# Swaps in a minibinder against a DUF4178 protein

The target was a DUF4178 domain-containing protein from Actinomycetes. Its binding site spanned strands rich in aromatic residues and the adjoining, mostly polar loops.

Target sequence: MTRYECPLHGAGVDPARLIGRRVRQVVAAWYRYDGQYTAEPIDLWLIDDLDEVFHLTTGSDWCLMVDDHAPHSGYDMDVYGIVEVAPWTRGSPFVPHAGEPVTAVHERFDADTGRIGLEIVFPTGSVTYGGWRGDLHLVDRSPK

Starting binder, a 63-residue helical miniprotein: SLMNEVRTIAKYAGKFIPPEEHIALVKKIAEQLKNDPEKAKKYPNLIKEVEIAIARKEEEKAQ

Nothing here was measured; every structure and outcome was a prediction. Each design was made from the parent sequence, meaning the best one so far.

## Glu49→Asp + Arg56→Glu + Glu60→Lys

On binder helix 4, Glu49 hydrogen-bonded to target Ser60, Arg56 to target Asp61 and Thr113, and Glu60 paired with target Arg133. The variant's affinity was estimated to be far lower than that of the parent sequence. It could not be placed reliably; Glu56 may have been repelled by target Asp61.

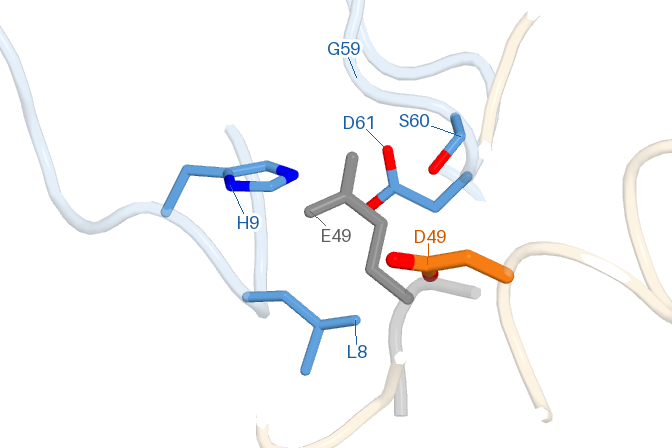
Glu49→Asp overlaid on the parent pose (old side chain gray, new orange), with target His9, Ser60 and Asp61 in blue. The close-ups each come from a single predicted structure, whose polar contacts are dashed; the text counts only contacts that most of the models share.

## Glu5→Gln

Glu5, on binder helix 1, rested against target Tyr75 and Met77. The variant was expected to bind about as well as the parent sequence, which was retained. Gln5 kept both contacts, suggesting that the charge mattered little.

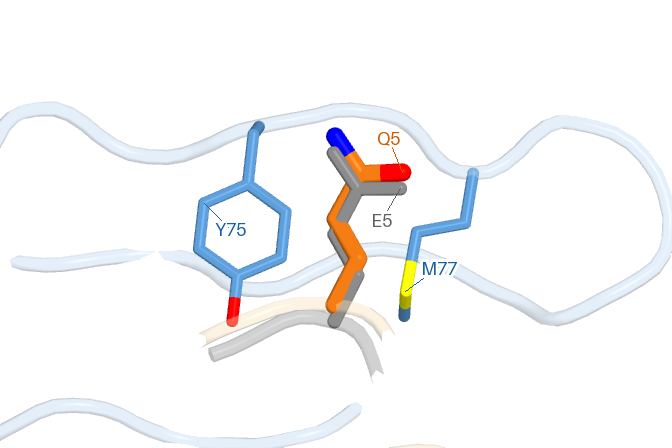
Glu5→Gln beside target Tyr75 and Met77.

## Arg7→Phe + Ala53→Leu + Glu60→Asp

Arg7 hydrogen-bonded to target His9, Ala53 touched target Ser60, and Glu60 formed a salt bridge with target Arg133. Next to the parent sequence, this design was predicted to bind worse. Its placement was uncertain, though phenylalanine's inability to replace arginine's hydrogen bond may have contributed.

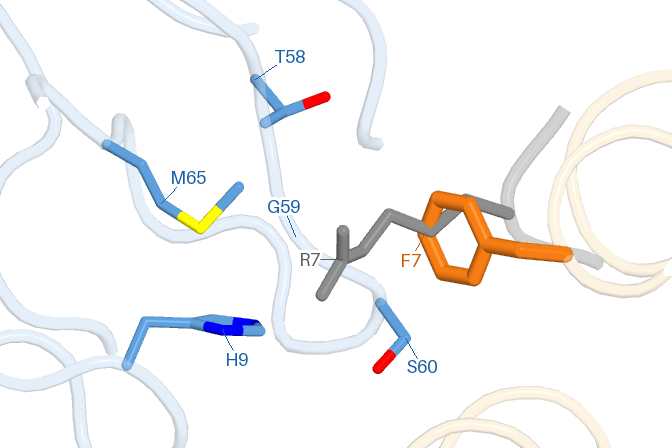
Arg7→Phe near target His9 and Met65.

## Met3→Glu + Tyr12→Asn + Ala13→Leu

Met3 had no lasting contact, Tyr12 lay against target Tyr31, Ile42 and Asp135, and Ala13 grazed target Tyr31. If these swaps were made, the prediction ran, binding would probably improve. All three were carried forward.

Asn12 still touched target Tyr31 and Ile42 and hydrogen-bonded to Asp135, while Leu13 reached target Tyr31 and Tyr33. An amide beside the carboxylate and a larger nonpolar group against the rings both looked suitable, but neither was tested alone.

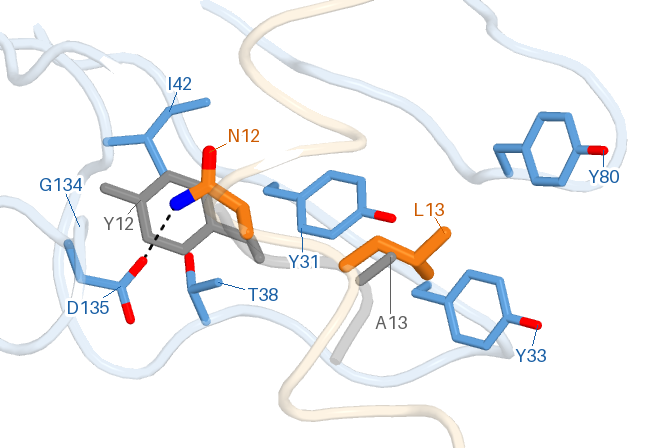
Tyr12→Asn + Ala13→Leu among target Tyr31, Tyr33, Ile42 and Asp135.

## Ala10→Ile + Ile17→Gly + Asn45→Gln

Ala10 brushed target Ser60, loop residue Ile17 leaned on target Tyr33, and Asn45 met target Leu8. The modelled interface after these swaps was plausibly much less stable. Gln45 hydrogen-bonded to the backbone of target Leu8, but Gly17 lost Tyr33. Glycine may have both uncovered the ring and loosened the binder's loop.

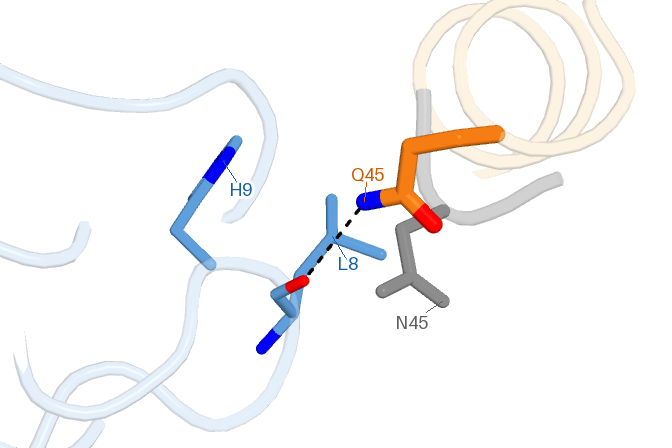
Asn45→Gln beside target Leu8 and His9.

## Leu25→Val + Asn45→Asp + Arg56→Val

Leu25, on helix 2, touched target Tyr80, Asn45 target Leu8, and Arg56 target Asp61, Trp62 and Thr113. For predicted binding, the combination was very harmful. No dependable complex emerged; the shorter valines perhaps fell short of their partners.

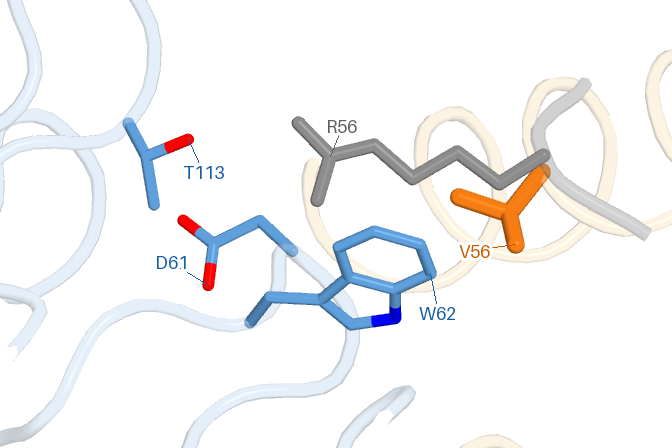
Arg56→Val overlaid on the parent pose, near target Asp61, Trp62 and Thr113.

## Asn4→His + Glu5→Asp + Arg56→His

Asn4 and Glu5 both touched target Tyr75, and Arg56 lay against target Trp62. Estimated affinity was close to that of the parent sequence, which stayed. His4 reached target His72 and His56 hydrogen-bonded to target Trp62, but Asp5 lost Tyr75 and the arginine's hydrogen bonds disappeared. Gains and losses may have cancelled.

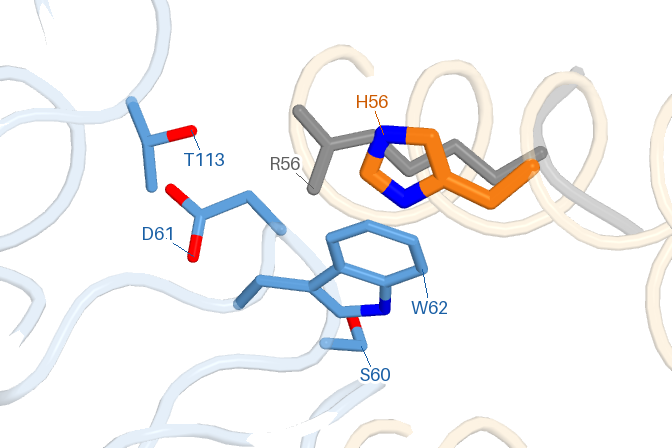
Arg56→His near target Asp61, Trp62 and Thr113.

## Arg7→Ser + Ile17→Tyr

Arg7 lay along target Gly59 and Met65, and Ile17 against target Tyr33. This design was expected to bind far less tightly than the parent sequence. With no trustworthy structure, the cause stayed open: serine may have been too short, or tyrosine too bulky.

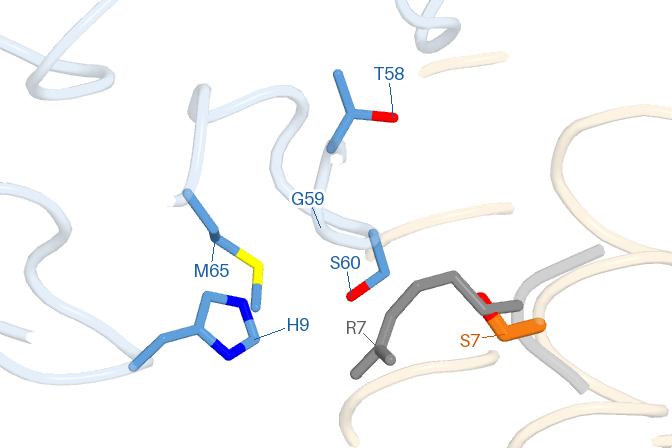
Arg7→Ser near target Gly59 and Met65.

## Thr8→Phe

Thr8 nestled against target Tyr31 and Met77 and hydrogen-bonded to Tyr75. Next to the parent sequence, the variant was predicted to bind far worse. It found no convincing position. Phenylalanine lacks the hydroxyl and probably overfilled a space suited to a small residue.

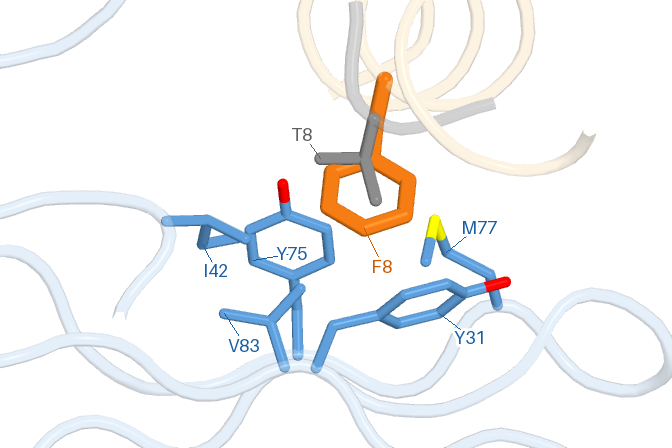
Thr8→Phe among target Tyr31, Tyr75 and Met77.

## Asn4→Tyr + Arg56→Ile

Asn4 touched target Tyr75, while Arg56 contacted target Asp61, Trp62 and Thr113. With both swaps made, computed binding improved, and the design became the parent sequence. Tyr4 spanned target His72 and Tyr75, whereas Ile56 kept only Trp62. Added aromatic packing may have outweighed the lost hydrogen bonds.

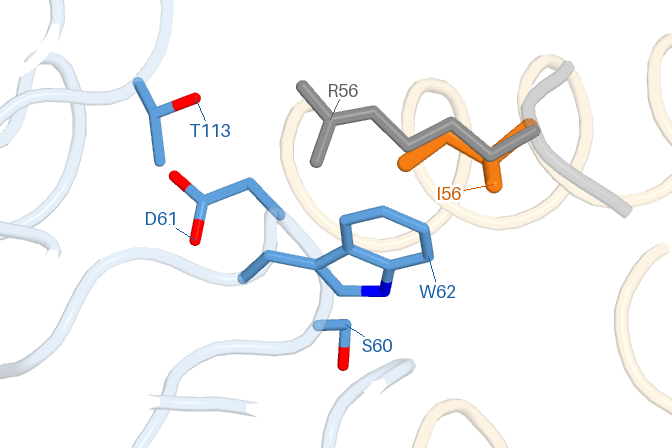
Arg56→Ile near target Asp61, Trp62 and Thr113.

## Ile56→Arg

Ile56 touched only target Trp62. After this reversal the modelled interface was plausibly more stable, and arginine was kept. It regained the hydrogen bond to the backbone of target Asp61, and its charge probably suited that acidic loop. Tyr4 was now the only survivor of the previous pair, pointing to it as the source of that gain.

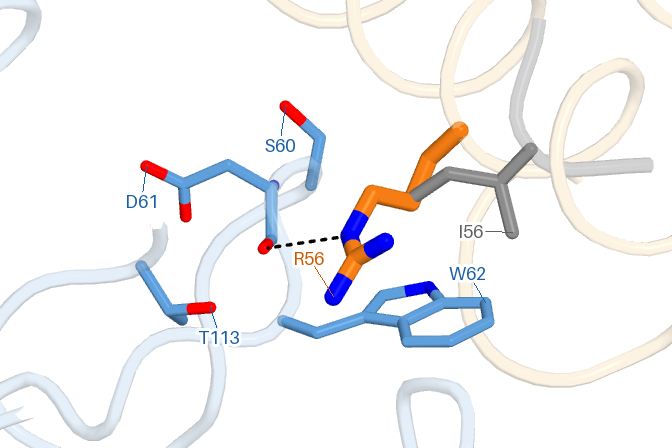
Ile56→Arg near target Asp61 and Trp62.

## Glu5→Ala + Ala10→Thr + Glu59→Lys

Glu5 touched target Tyr75 and Met77; Ala10 and Glu59 had no persistent partners. For predicted binding, these swaps were harmful. Ala5 kept only Met77, Thr10 pressed on target Ser60, and Lys59 stayed unpaired. Binder Glu49 lost its backbone hydrogen bond to Ser60, so threonine may have crowded that loop.

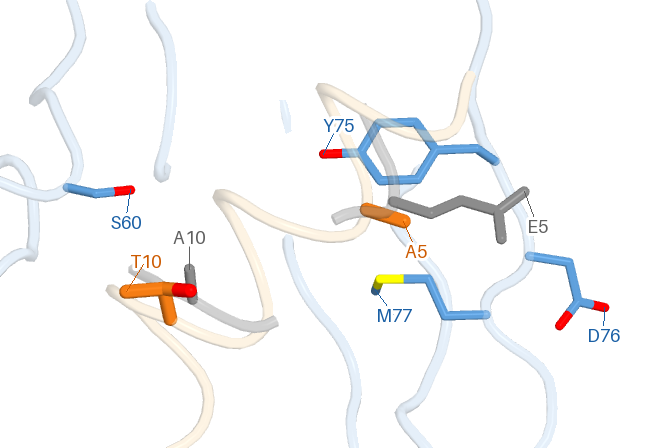
Glu5→Ala + Ala10→Thr with target Ser60, Tyr75 and Met77.

## Leu13→Lys

Leu13 sat against target Tyr33 and Tyr80. The variant's affinity was estimated to be far below that of the parent sequence. No reliable binding mode was found, probably because burying a charge among these rings was costly.

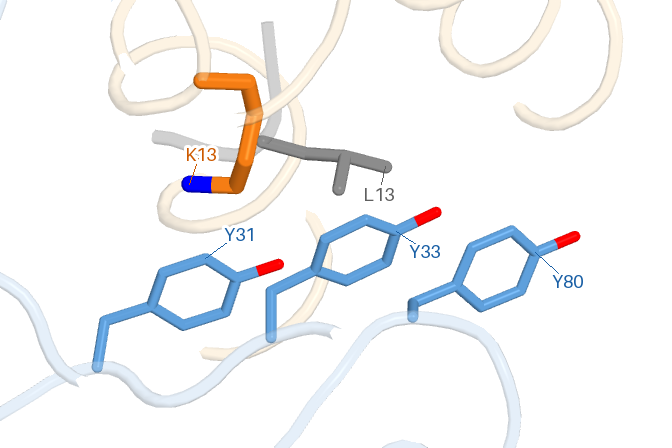
Leu13→Lys among target Tyr31, Tyr33 and Tyr80.

## Glu5→Ala + Glu59→Lys + Lys61→Ala

Glu5 met target Tyr75 and Met77, while Glu59 and Lys61 made no lasting contact. This design was expected to bind more tightly than the parent sequence, and replaced it. Ala5 retained Met77, and Lys59 formed a salt bridge with target Asp112, a possible source of the gain.

Ala61 touched nothing on the target. The earlier design with Ala5 and Lys59 had fared worse, implicating position 10, position 61 or both.

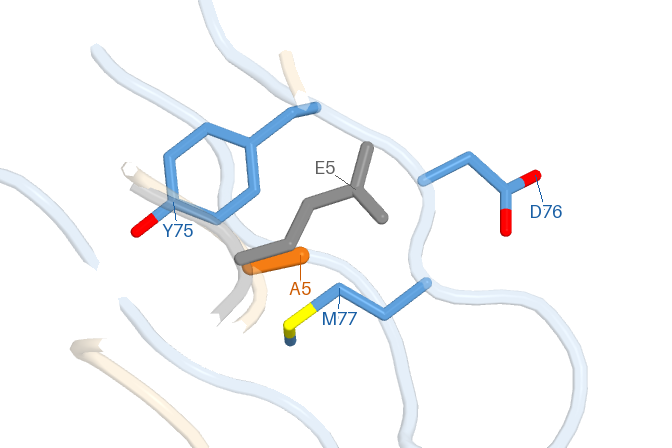
Glu5→Ala beside target Tyr75 and Met77.

## Ala5→Glu + Leu13→Phe + Lys59→Arg

Ala5 touched target Met77, Leu13 target Tyr33 and Tyr80, and Lys59 target Asp112. Next to the parent sequence, the variant was predicted to bind much worse. Glu5 regained target Tyr75 and Phe13 kept both tyrosines, but Arg59 made no salt bridge. Binder Asn12 also lost target Ile42 and Gly134, perhaps displaced by its larger neighbour.

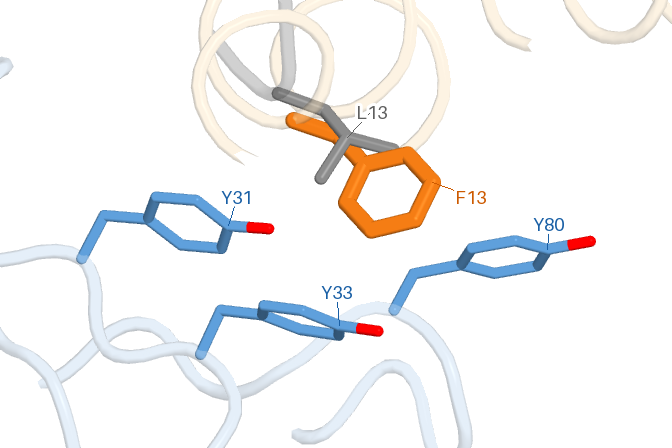
Leu13→Phe among target Tyr31, Tyr33 and Tyr80.

## Leu25→Trp + Lys48→Met + Ile52→Asn

Leu25 met target Tyr80, Lys48 had no steady partner, and Ile52 covered target Ser60 and Asp61. If these swaps were made, binding would be expected to suffer severely. The complex could not be modelled confidently; tryptophan's bulk or the loss of isoleucine's nonpolar surface could have been responsible.

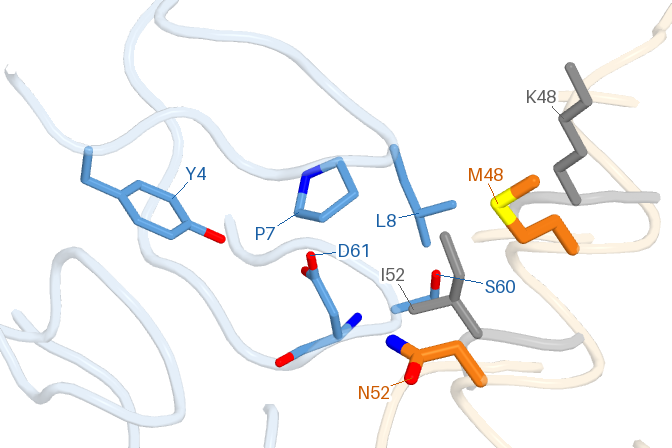
Lys48→Met + Ile52→Asn near target Leu8, Ser60 and Asp61.

## Tyr4→Leu + Ala53→Tyr

Binder Tyr4 lay against target His72 and Tyr75, and Ala53 skimmed target Ser60. The modelled interface after these swaps was plausibly far less stable. Leu4 kept both partners, while Tyr53 pressed on Ser60 and binder Lys11 lost touch with that serine. Crowding or weaker aromatic packing was possible, but the contacts did not clearly explain so large a drop.

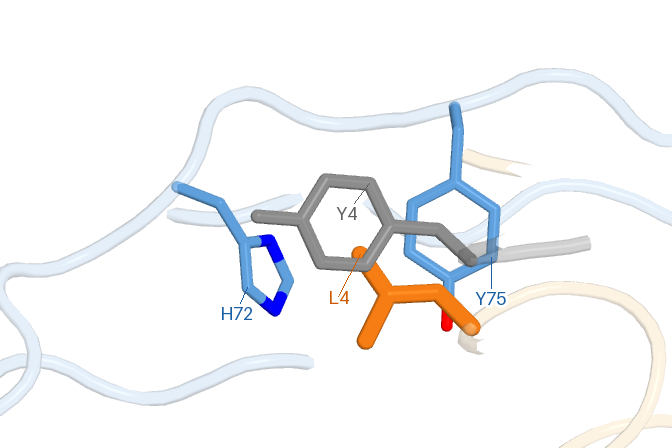
Binder Tyr4→Leu beside target His72 and Tyr75.

## The resulting binder

The best design carried Met3→Glu + Asn4→Tyr + Glu5→Ala + Tyr12→Asn + Ala13→Leu + Glu59→Lys + Lys61→Ala. It was predicted to bind far better than the starting binder, with a confidently modelled interface.

Final sequence: SLEYAVRTIAKNLGKFIPPEEHIALVKKIAEQLKNDPEKAKKYPNLIKEVEIAIARKEKEAAQ

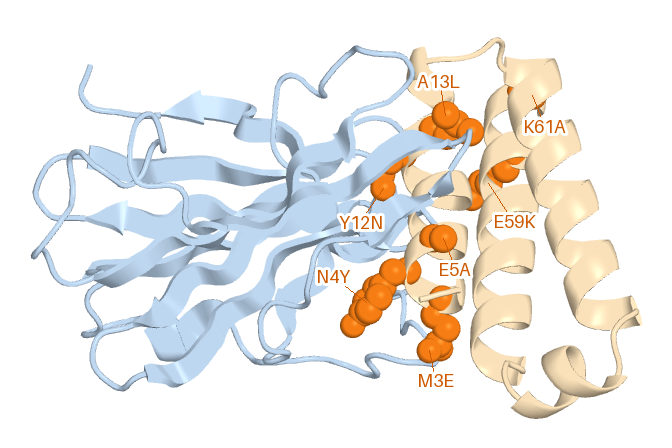
The final complex, with the target pale blue, the binder pale orange and the swapped side chains as orange spheres.

## What this target wants from a binder

On binder helix 1, the predictions favored an aromatic residue at position 4 against target His72 and Tyr75, a small hydroxyl-bearing threonine at 8, and leucine at 13 against target Tyr33 and Tyr80. Binder Ile9, Phe16, Ile17 and Leu25 completed the nonpolar cover over the target's tyrosines, while Asn12 and Lys15 offered polar partners to target Asp135. Position 5 was comparatively tolerant.

On helix 4, they favored positive side chains near the target's aspartates: arginine at 56 beside Asp61 and Trp62 and, less certainly, lysine at 59 facing Asp112.

The clearest things to avoid were a bulky ring at binder position 8 and a positive charge at 13. Designs that enlarged Ala10 or Ala53 near target Ser60, or replaced Arg7, Ile17 or Leu25, were also predicted to bind worse, although those swaps were only tried in combination.